A phenylalanine on a helix, with leucines and aspartates nearby, marks the site that a nanobody covers on a DNA-binding protein from Hyphomicrobiales. Every structure here is a prediction, and every binding outcome is inferred from those structures rather than measured.

Target sequence: MQTIADIFDAFGGSSAVARVLGVGASTASEMKRRGNIPPKYWMGIVEGAKRLDLPGVTYEALAKIHAGAVGGAPGAVSDQAPEASEAAQ

Starting nanobody: QVQLVESGGGLVQAGGSLRLSCAASGFTLRDYNSHWYRQAPGKEREWVAAIYRLRGSTHYADSVKGRFTISRDNAKNTVYLQMNSLKPEDTAVYYCNVLRILSPTEFITYWGQGTQVTVSA

Structure prediction before any mutation:
Amino acid sequence: MQTIADIFDAFGGSSAVARVLGVGASTASEMKRRGNIPPKYWMGIVEGAKRLDLPGVTYEALAKIHAGAVGGAPGAVSDQAPEASEAAQ
Amino acid sequence: QVQLVESGGGLVQAGGSLRLSCAASGFTLRDYNSHWYRQAPGKEREWVAAIYRLRGSTHYADSVKGRFTISRDNAKNTVYLQMNSLKPEDTAVYYCNVLRILSPTEFITYWGQGTQVTVSA
């Protein structure tokens, strides 16, 4: 995984990601367009990928993509835990 | 009838190359994400590479990056794995896998029977 678009490609597009996260279609499309998934959605992405048997969609991949975004100093990597989401299947 | 058949495995010396093929029948590869996995003796099966249906983007496990290349020929309904600079630790049974997502919780997947790759020192 090198970009947010690659993650969306793995799920099958913005509509698929919107359904996985339980967000509106425009919310998912904006994440793809901006190349940014807010950390509060990372657990939903990772657990959705596990549930769907998608390889390579991990917290490490998300962290690497976001750490490499934009040529500024890396923002402080937050010790904030991703929001817990009980994606009871 | 749905089938994935891997071929191209064999014995090769370290530093050598092999090209694996995965021929699909009974369905169209274009509609699926395609993957290669491998399983070494006594180890769990691990993901190796992926090529996604929409953009054809490719992704690799860190252990094979720069050495392996996944590709797809939709006209021949076949997925390939070009393996270069092979190492003894690449010795495994290599499996072709395809996956189509139907909903946030449902998917269809098919597995090949595997092809043995053995890399001697």
């Amino acid at each position: 995984m090198q970009t947010i678009a690659d993650i969306f490609d793995a799920f099958g597009g913005s509509s698929a990601v919107a359904r996985v996260l339980g967000v509106g279609a425009s919310t998912a499309s904006e994440m793809k367009r901006r190349g940014n998934i807010p950390p509060k959605y990372w657990m939903g992405i990772v657990e959705g990928a596990k549930r769907l048997d998608l390889p390579g969609v991990t917290y490490e991949a998300l962290a690497k993509i976001h750490a490499g975004a934009v040529g500024g100093a890396p923002g402080a990597v937050s010790d904030q835990a991703p929001e817990a989401s009980e994606a009871a299947q | 009838q749905v089938q994935l058949v891997e071929s191209g495995g064999g014995l090769v010396q370290a530093g050598g190359s092999l090209r694996l093929s995965c021929a699909a029948s009974g369905f169209t590869l274009r509609d699926y994400n395609s993957h290669w996995y491998r399983q070494a003796p006594g180890k769990e099966r691990e993901w190796v590479a992926a090529i996604y249906r929409l953009r054809g983007s490719t992704h690799y496990a860190d252990s094979v990056k720069g050495r392996f290349t996944i590709s797809r020929d939709n006209a021949k309904n076949t997925v390939y794995l070009q393996m270069n600079s092979l190492k003894p630790e690449d010795t495994a049974v290599y499996y072709c896998n395809v996956l189509r997502i139907l909903s946030p919780t449902e998917f269809i997947t098919y597995w090949g029977q595997g092809t043995q790759v053995t890399v001697s020192a």

Numbering runs sequentially along each chain, with no antibody scheme, and all substitutions are in the nanobody. Each variant is built on and compared with the reference, the best design so far, and is carried forward only if it improves on it.

## Position 54

The substitution is L to F at position 54, in CDR2, where the leucine rests against target G12. The predicted outcome for target engagement is a large loss. No reliable pose emerges, perhaps because a rigid ring fits poorly so close to the target's backbone.

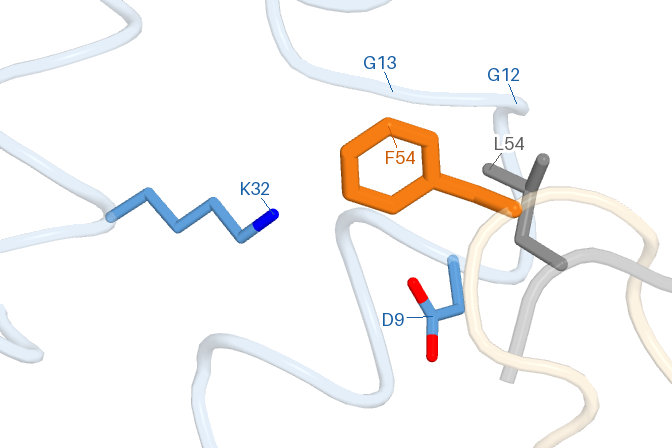
L to F at position 54 near target D9, G12 and G13, with the old side chain gray, the new one orange and target residues blue. The close-ups each come from a single predicted structure, whose polar contacts are dashed; some don't hold up in repeat predictions, and the text doesn't count them.

## Position 35

H to L at position 35 replaces a CDR1 histidine that lies against target P55. Next to the reference, this variant is predicted to bind better. Leucine keeps the contact and probably suits the nonpolar proline ring better than a polar imidazole does. Elsewhere, nanobody L54 gains a backbone hydrogen bond to target D9, while nanobody R55 loses its salt bridge to that residue. The variant becomes the reference.

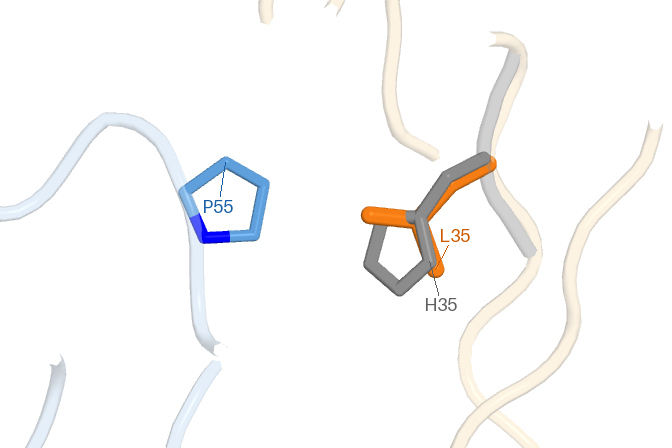
H to L at position 35, beside target P55.

## Positions 35 and 103

L to M at position 35 is paired with S to W at position 103, in CDR3. The leucine contacts target P55, and the serine grazes target L52. Computed affinity is far lower than the reference's. The complex cannot be modelled with confidence. Tryptophan may crowd the interface, but its effect cannot be separated from methionine's.

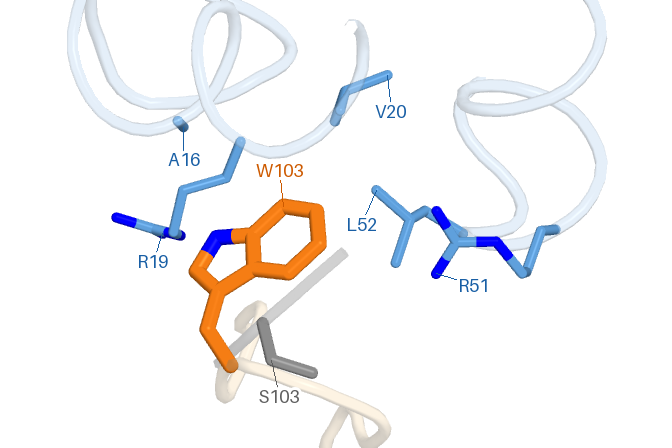
S to W at position 103, with target R19, V20, R51 and L52.

## Positions 103 and 107

S to G at position 103 accompanies F to K at position 107. The serine only brushes target L52, while the phenylalanine lies against target L52 and D53. The predicted verdict is an improved binder. Lysine keeps the L52 contact and forms a salt bridge with D53, glycine skims target R19 and L52, and nanobody P104 leaves target V20. Charge pairing is a plausible reason, though neither substitution is tested alone. Both enter the reference.

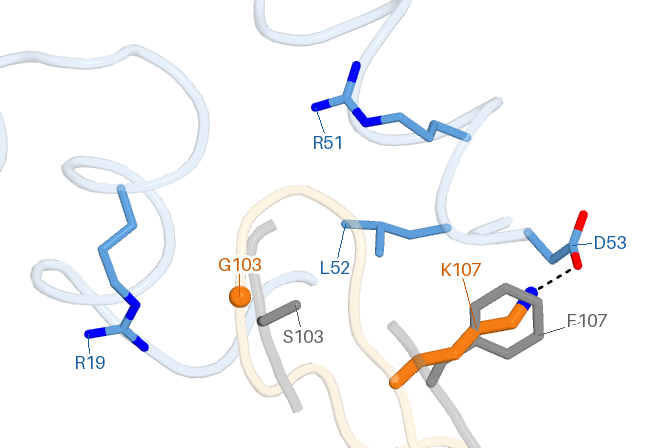
F to K at position 107 and S to G at position 103, with target R19, R51, L52 and D53.

## Positions 52 and 53

This variant combines Y to E at position 52 with R to H at position 53. The tyrosine covers target M1, D9 and A10, and the arginine grazes target G12. Predicted affinity declines sharply. No dependable pose is found. Exchanging a broad ring for a negative charge near target D9 is a likely cause, although histidine may contribute.

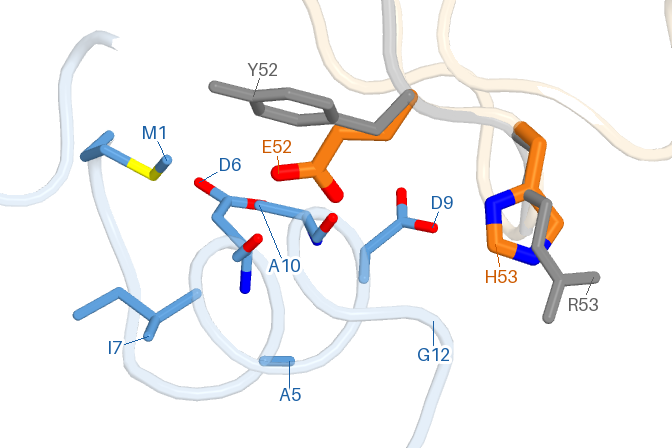
Y to E at position 52 and R to H at position 53, laid onto the earlier design's pose near target M1, D9, A10 and G12.

## Position 101

I to V at position 101 shortens a CDR3 side chain nestled against target F11, L52 and L54. The computed outcome for engagement is essentially no change. Valine reaches the same residues, suggesting that this hydrophobic patch accepts a smaller group of similar shape. Nanobody P104 regains target V20, and nanobody L99 loses target L54. The reference keeps isoleucine.

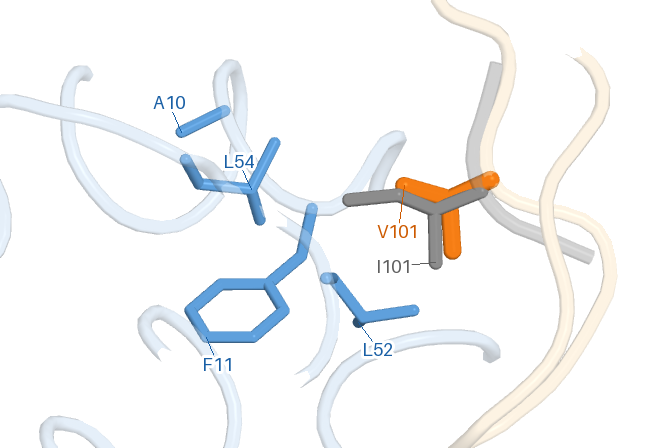
I to V at position 101, with target F11, L52 and L54.

## Position 99

L to D at position 99 puts a charge in place of a CDR3 leucine touching target L54. The variant is expected to bind about as well as the reference. Aspartate hardly reaches L54, and nanobody K107 trades its salt bridge with target D53 for a hydrogen bond to the target L52 backbone, among other shifts. The leucine's contact seems to contribute little, but the reference is unchanged.

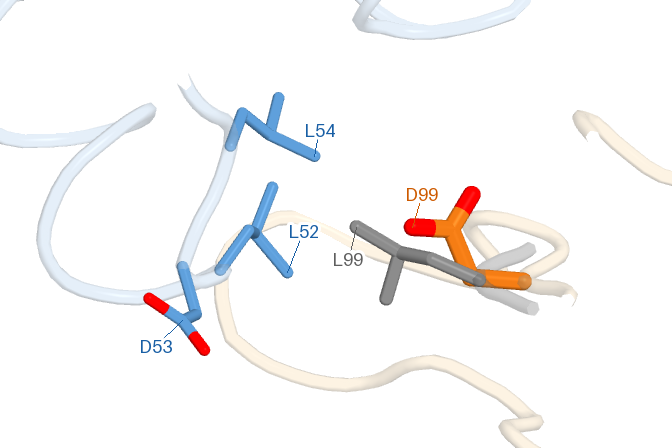
L to D at position 99, with target L52, D53 and L54.

## Position 53

R to N at position 53 replaces the arginine that lightly touches target G12. Modelled affinity is lower than the reference's. Asparagine makes no lasting contact with the target, possibly because it is too short.

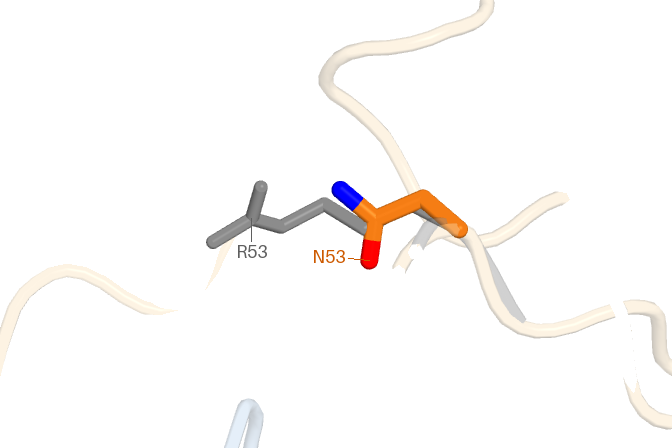
R to N at position 53, with the old binder laid onto the new pose and no target residue close enough to draw.

## Positions 52 and 102

Y to D at position 52 comes with L to P at position 102. The tyrosine spans target M1, D9 and A10, while the leucine brushes target R19. The prediction is a severely impaired binder. It has no trustworthy pose. An acid again stands near target D9, but proline could also distort CDR3, so the cause is unresolved.

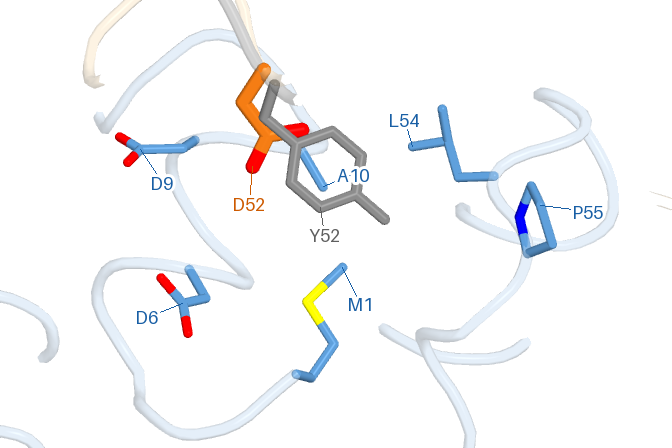
Y to D at position 52, with target M1, D6, D9 and A10.

## Position 104

P to R at position 104 replaces a CDR3 proline that rests on target R19 and forms a backbone hydrogen bond with target R51. Predicted affinity improves. Arginine keeps that bond, and nanobody L102 gains a backbone hydrogen bond to R19, although packing by position 104 on R19 and by nanobody T105 on R51 is lost. Removing proline's constraint may let the loop settle more favorably. This variant becomes the reference.

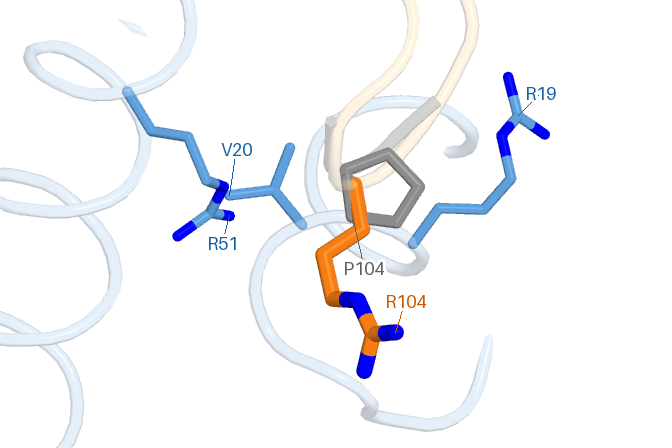
P to R at position 104, with target R19, V20 and R51.

## Position 101

I to Y at position 101 places a phenol where isoleucine meets target F11, L52 and L54. The modelled outcome is a large loss of engagement. No convincing pose remains, suggesting that the patch cannot accommodate so large a side chain.

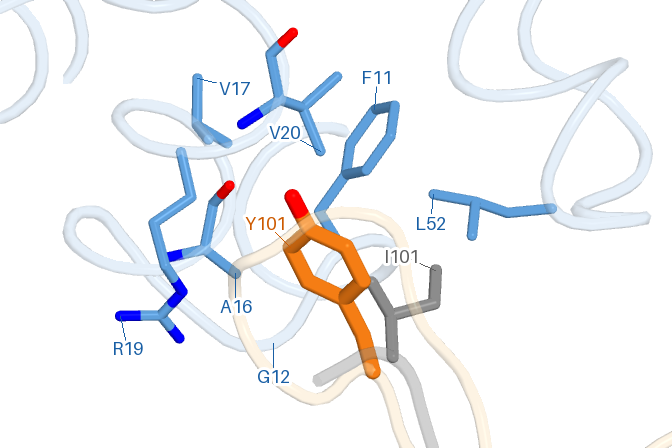
I to Y at position 101, laid onto the earlier design's pose near target F11, V20 and L52.

## Position 105

T to G at position 105 removes a side chain that only skims target R51 and L52. Compared with the reference, the variant is predicted to bind far worse. Glycine still grazes L52, while nanobody R53 loses a hydrogen bond to the target G12 backbone and nanobody S57 gains one to target D9. These shifts hardly explain so large an effect; a second glycine near position 103 may make CDR3 too flexible.

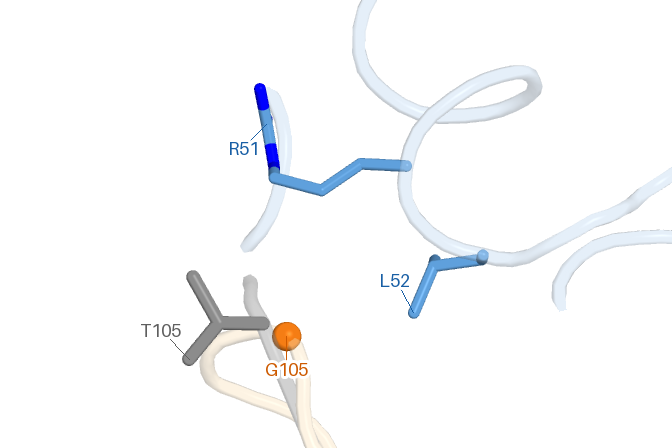
T to G at position 105, with target R51 and L52.

## Position 102

L to Q at position 102 changes the residue whose backbone hydrogen-bonds to target R19. Expected affinity is much lower than the reference's. Glutamine holds no stable contact, and the bond from nanobody R53 to target G12 also disappears, despite gains elsewhere. The leucine side chain may help position the loop's backbone.

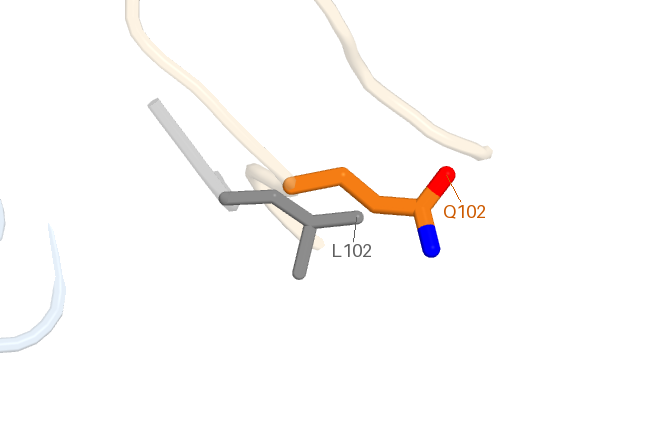
L to Q at position 102, with no target residue close enough to draw.

## Position 53

R to Q at position 53 replaces an arginine that, in this reference, hydrogen-bonds to the target G12 backbone. The computed verdict is a roughly equivalent binder. Glutamine loses the bond but stays in light contact with target D9 and G12. Given the earlier asparagine result, reach may matter more than charge. The reference retains arginine.

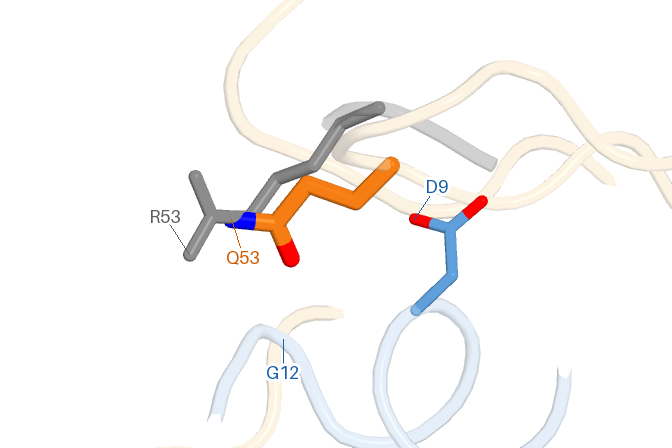
R to Q at position 53, with target D9 and G12.

## Positions 104 and 107

R to N at position 104 is combined with K to M at position 107. The arginine makes a backbone hydrogen bond to target R51, and the lysine lies on target L52 while pairing with target D53. Predicted affinity falls steeply. Asparagine only brushes target R19 and L52, and methionine touches L52 and D53 without a salt bridge. The bond from nanobody L102 to R19 also goes. Lost polar anchoring probably matters, but neither substitution can be singled out.

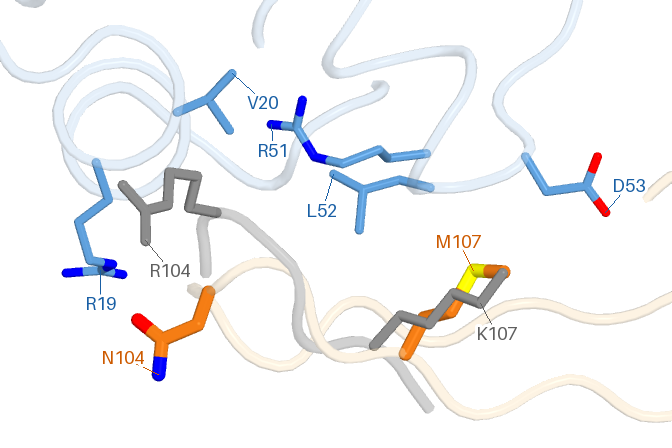
R to N at position 104 and K to M at position 107, with target R19, R51, L52 and D53.

## Position 101

I to L at position 101 swaps isomers against target F11, L52 and L54. The predicted outcome for engagement is a large loss. Leucine touches the same residues, yet the backbone bonds from nanobody L102 and R104 to target R19 and R51 vanish. Nanobody R55 also loses its salt bridge with target D9 as CDR2 gains hydrogen bonds there. Branching at the beta carbon, shared by isoleucine and valine, may help keep CDR3 in register.

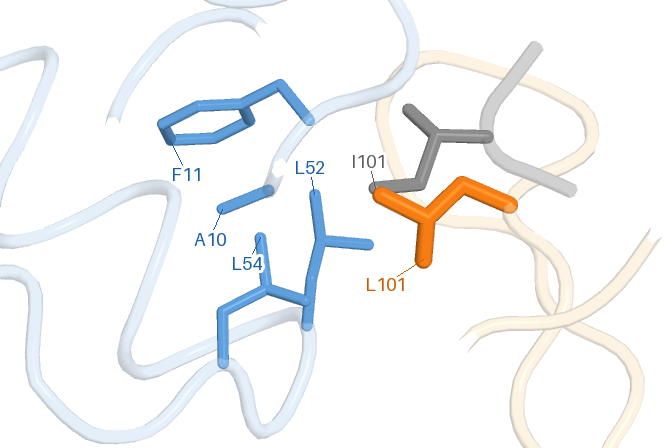
I to L at position 101, with target F11, L52 and L54.

## Position 101

I to T at position 101 brings a hydroxyl to isoleucine's place against target F11, L52 and L54. The variant is expected to bind far worse than the reference. Threonine contacts both leucines and hydrogen-bonds to the F11 backbone, but the surrounding bonds shift just as they do with leucine. Since threonine resembles valine in shape, the position appears to need nonpolar character as well as beta branching.

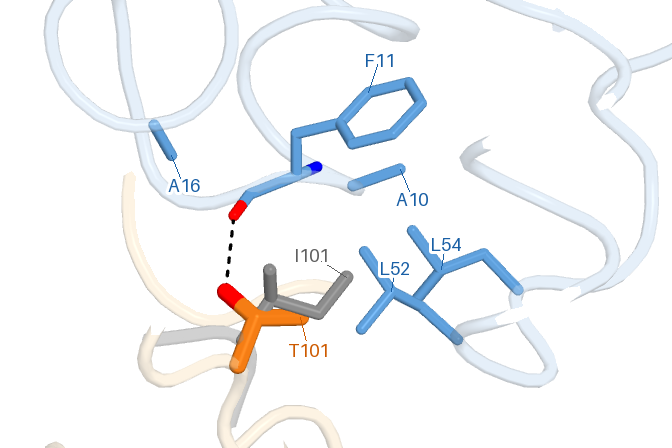
I to T at position 101, with target F11, L52 and L54.

## Position 99

L to F at position 99 enlarges the side chain touching target L54. Computed affinity is lower than the reference's. Phenylalanine keeps the contact, but nanobody H59 loses its hydrogen bond to the target M1 backbone, and nanobody K107 loses its salt bridge with target D53. Aspartate here breaks that bridge with no predicted cost, so the ring's bulk is the likelier cause.

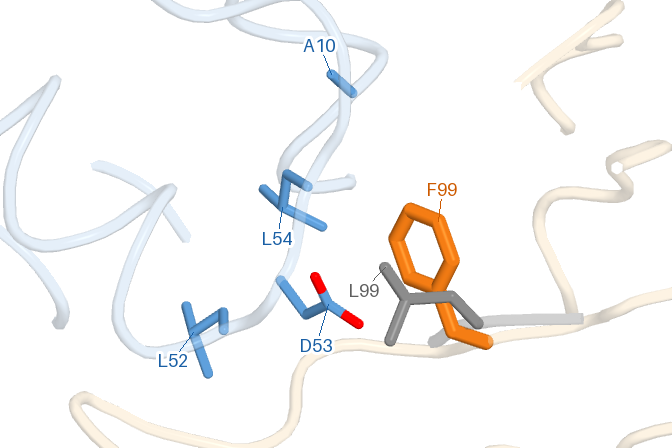
L to F at position 99, with target L52, D53 and L54.

## Position 102

L to I at position 102 alters the branching of the residue whose backbone bonds to target R19. The predicted verdict is an impaired binder. Isoleucine merely grazes R19, and although nanobody R104 now rests against that residue, the hydrogen bond is gone. As with glutamine, the replacement seems to support the loop's conformation less well than leucine.

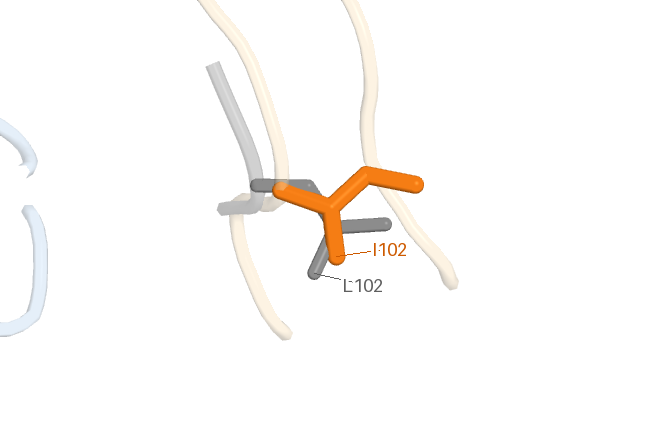
L to I at position 102, with no target residue close enough to draw.

## What the predictions favor

The best design carries H to L at position 35, S to G at position 103, P to R at position 104 and F to K at position 107. Its interface is modelled with confidence, and it is predicted to bind far better than the starting nanobody.

Final sequence: QVQLVESGGGLVQAGGSLRLSCAASGFTLRDYNSLWYRQAPGKEREWVAAIYRLRGSTHYADSVKGRFTISRDNAKNTVYLQMNSLKPEDTAVYYCNVLRILGRTEKITYWGQGTQVTVSA

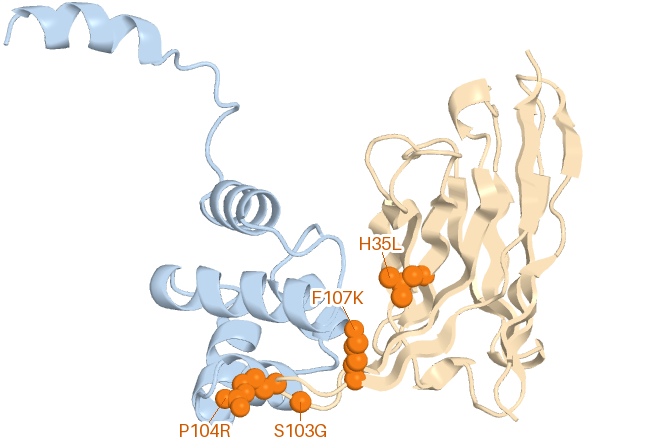
The whole final complex, with the target pale blue, the nanobody pale orange and side chains that differ from the start as orange spheres.

Against target F11, L52 and L54, the predictions favor a nonpolar, beta-branched residue at nanobody position 101, either isoleucine or valine. Nanobody L102 and R104 hold target R19 and R51 through backbone hydrogen bonds, and T105 is worth keeping despite its slight contact. Leucine at position 35 suits target P55, beside nanobody W47. Lysine at position 107 complements target D53, though its benefit is seen only together with G103.

On the other side of the site, nanobody Y52 covers target M1, D9 and A10, and nanobody R55 pairs with target D6 and D9. Position 53 appears to need a long polar side chain, arginine or glutamine.

The predictions argue against aromatic rings at nanobody positions 54, 99 and 101, leucine or threonine at 101, asparagine at 53, glutamine or isoleucine at 102, and glycine at 105. Acids at 52 and tryptophan at 103 are also suspect, although they appear only alongside other substitutions.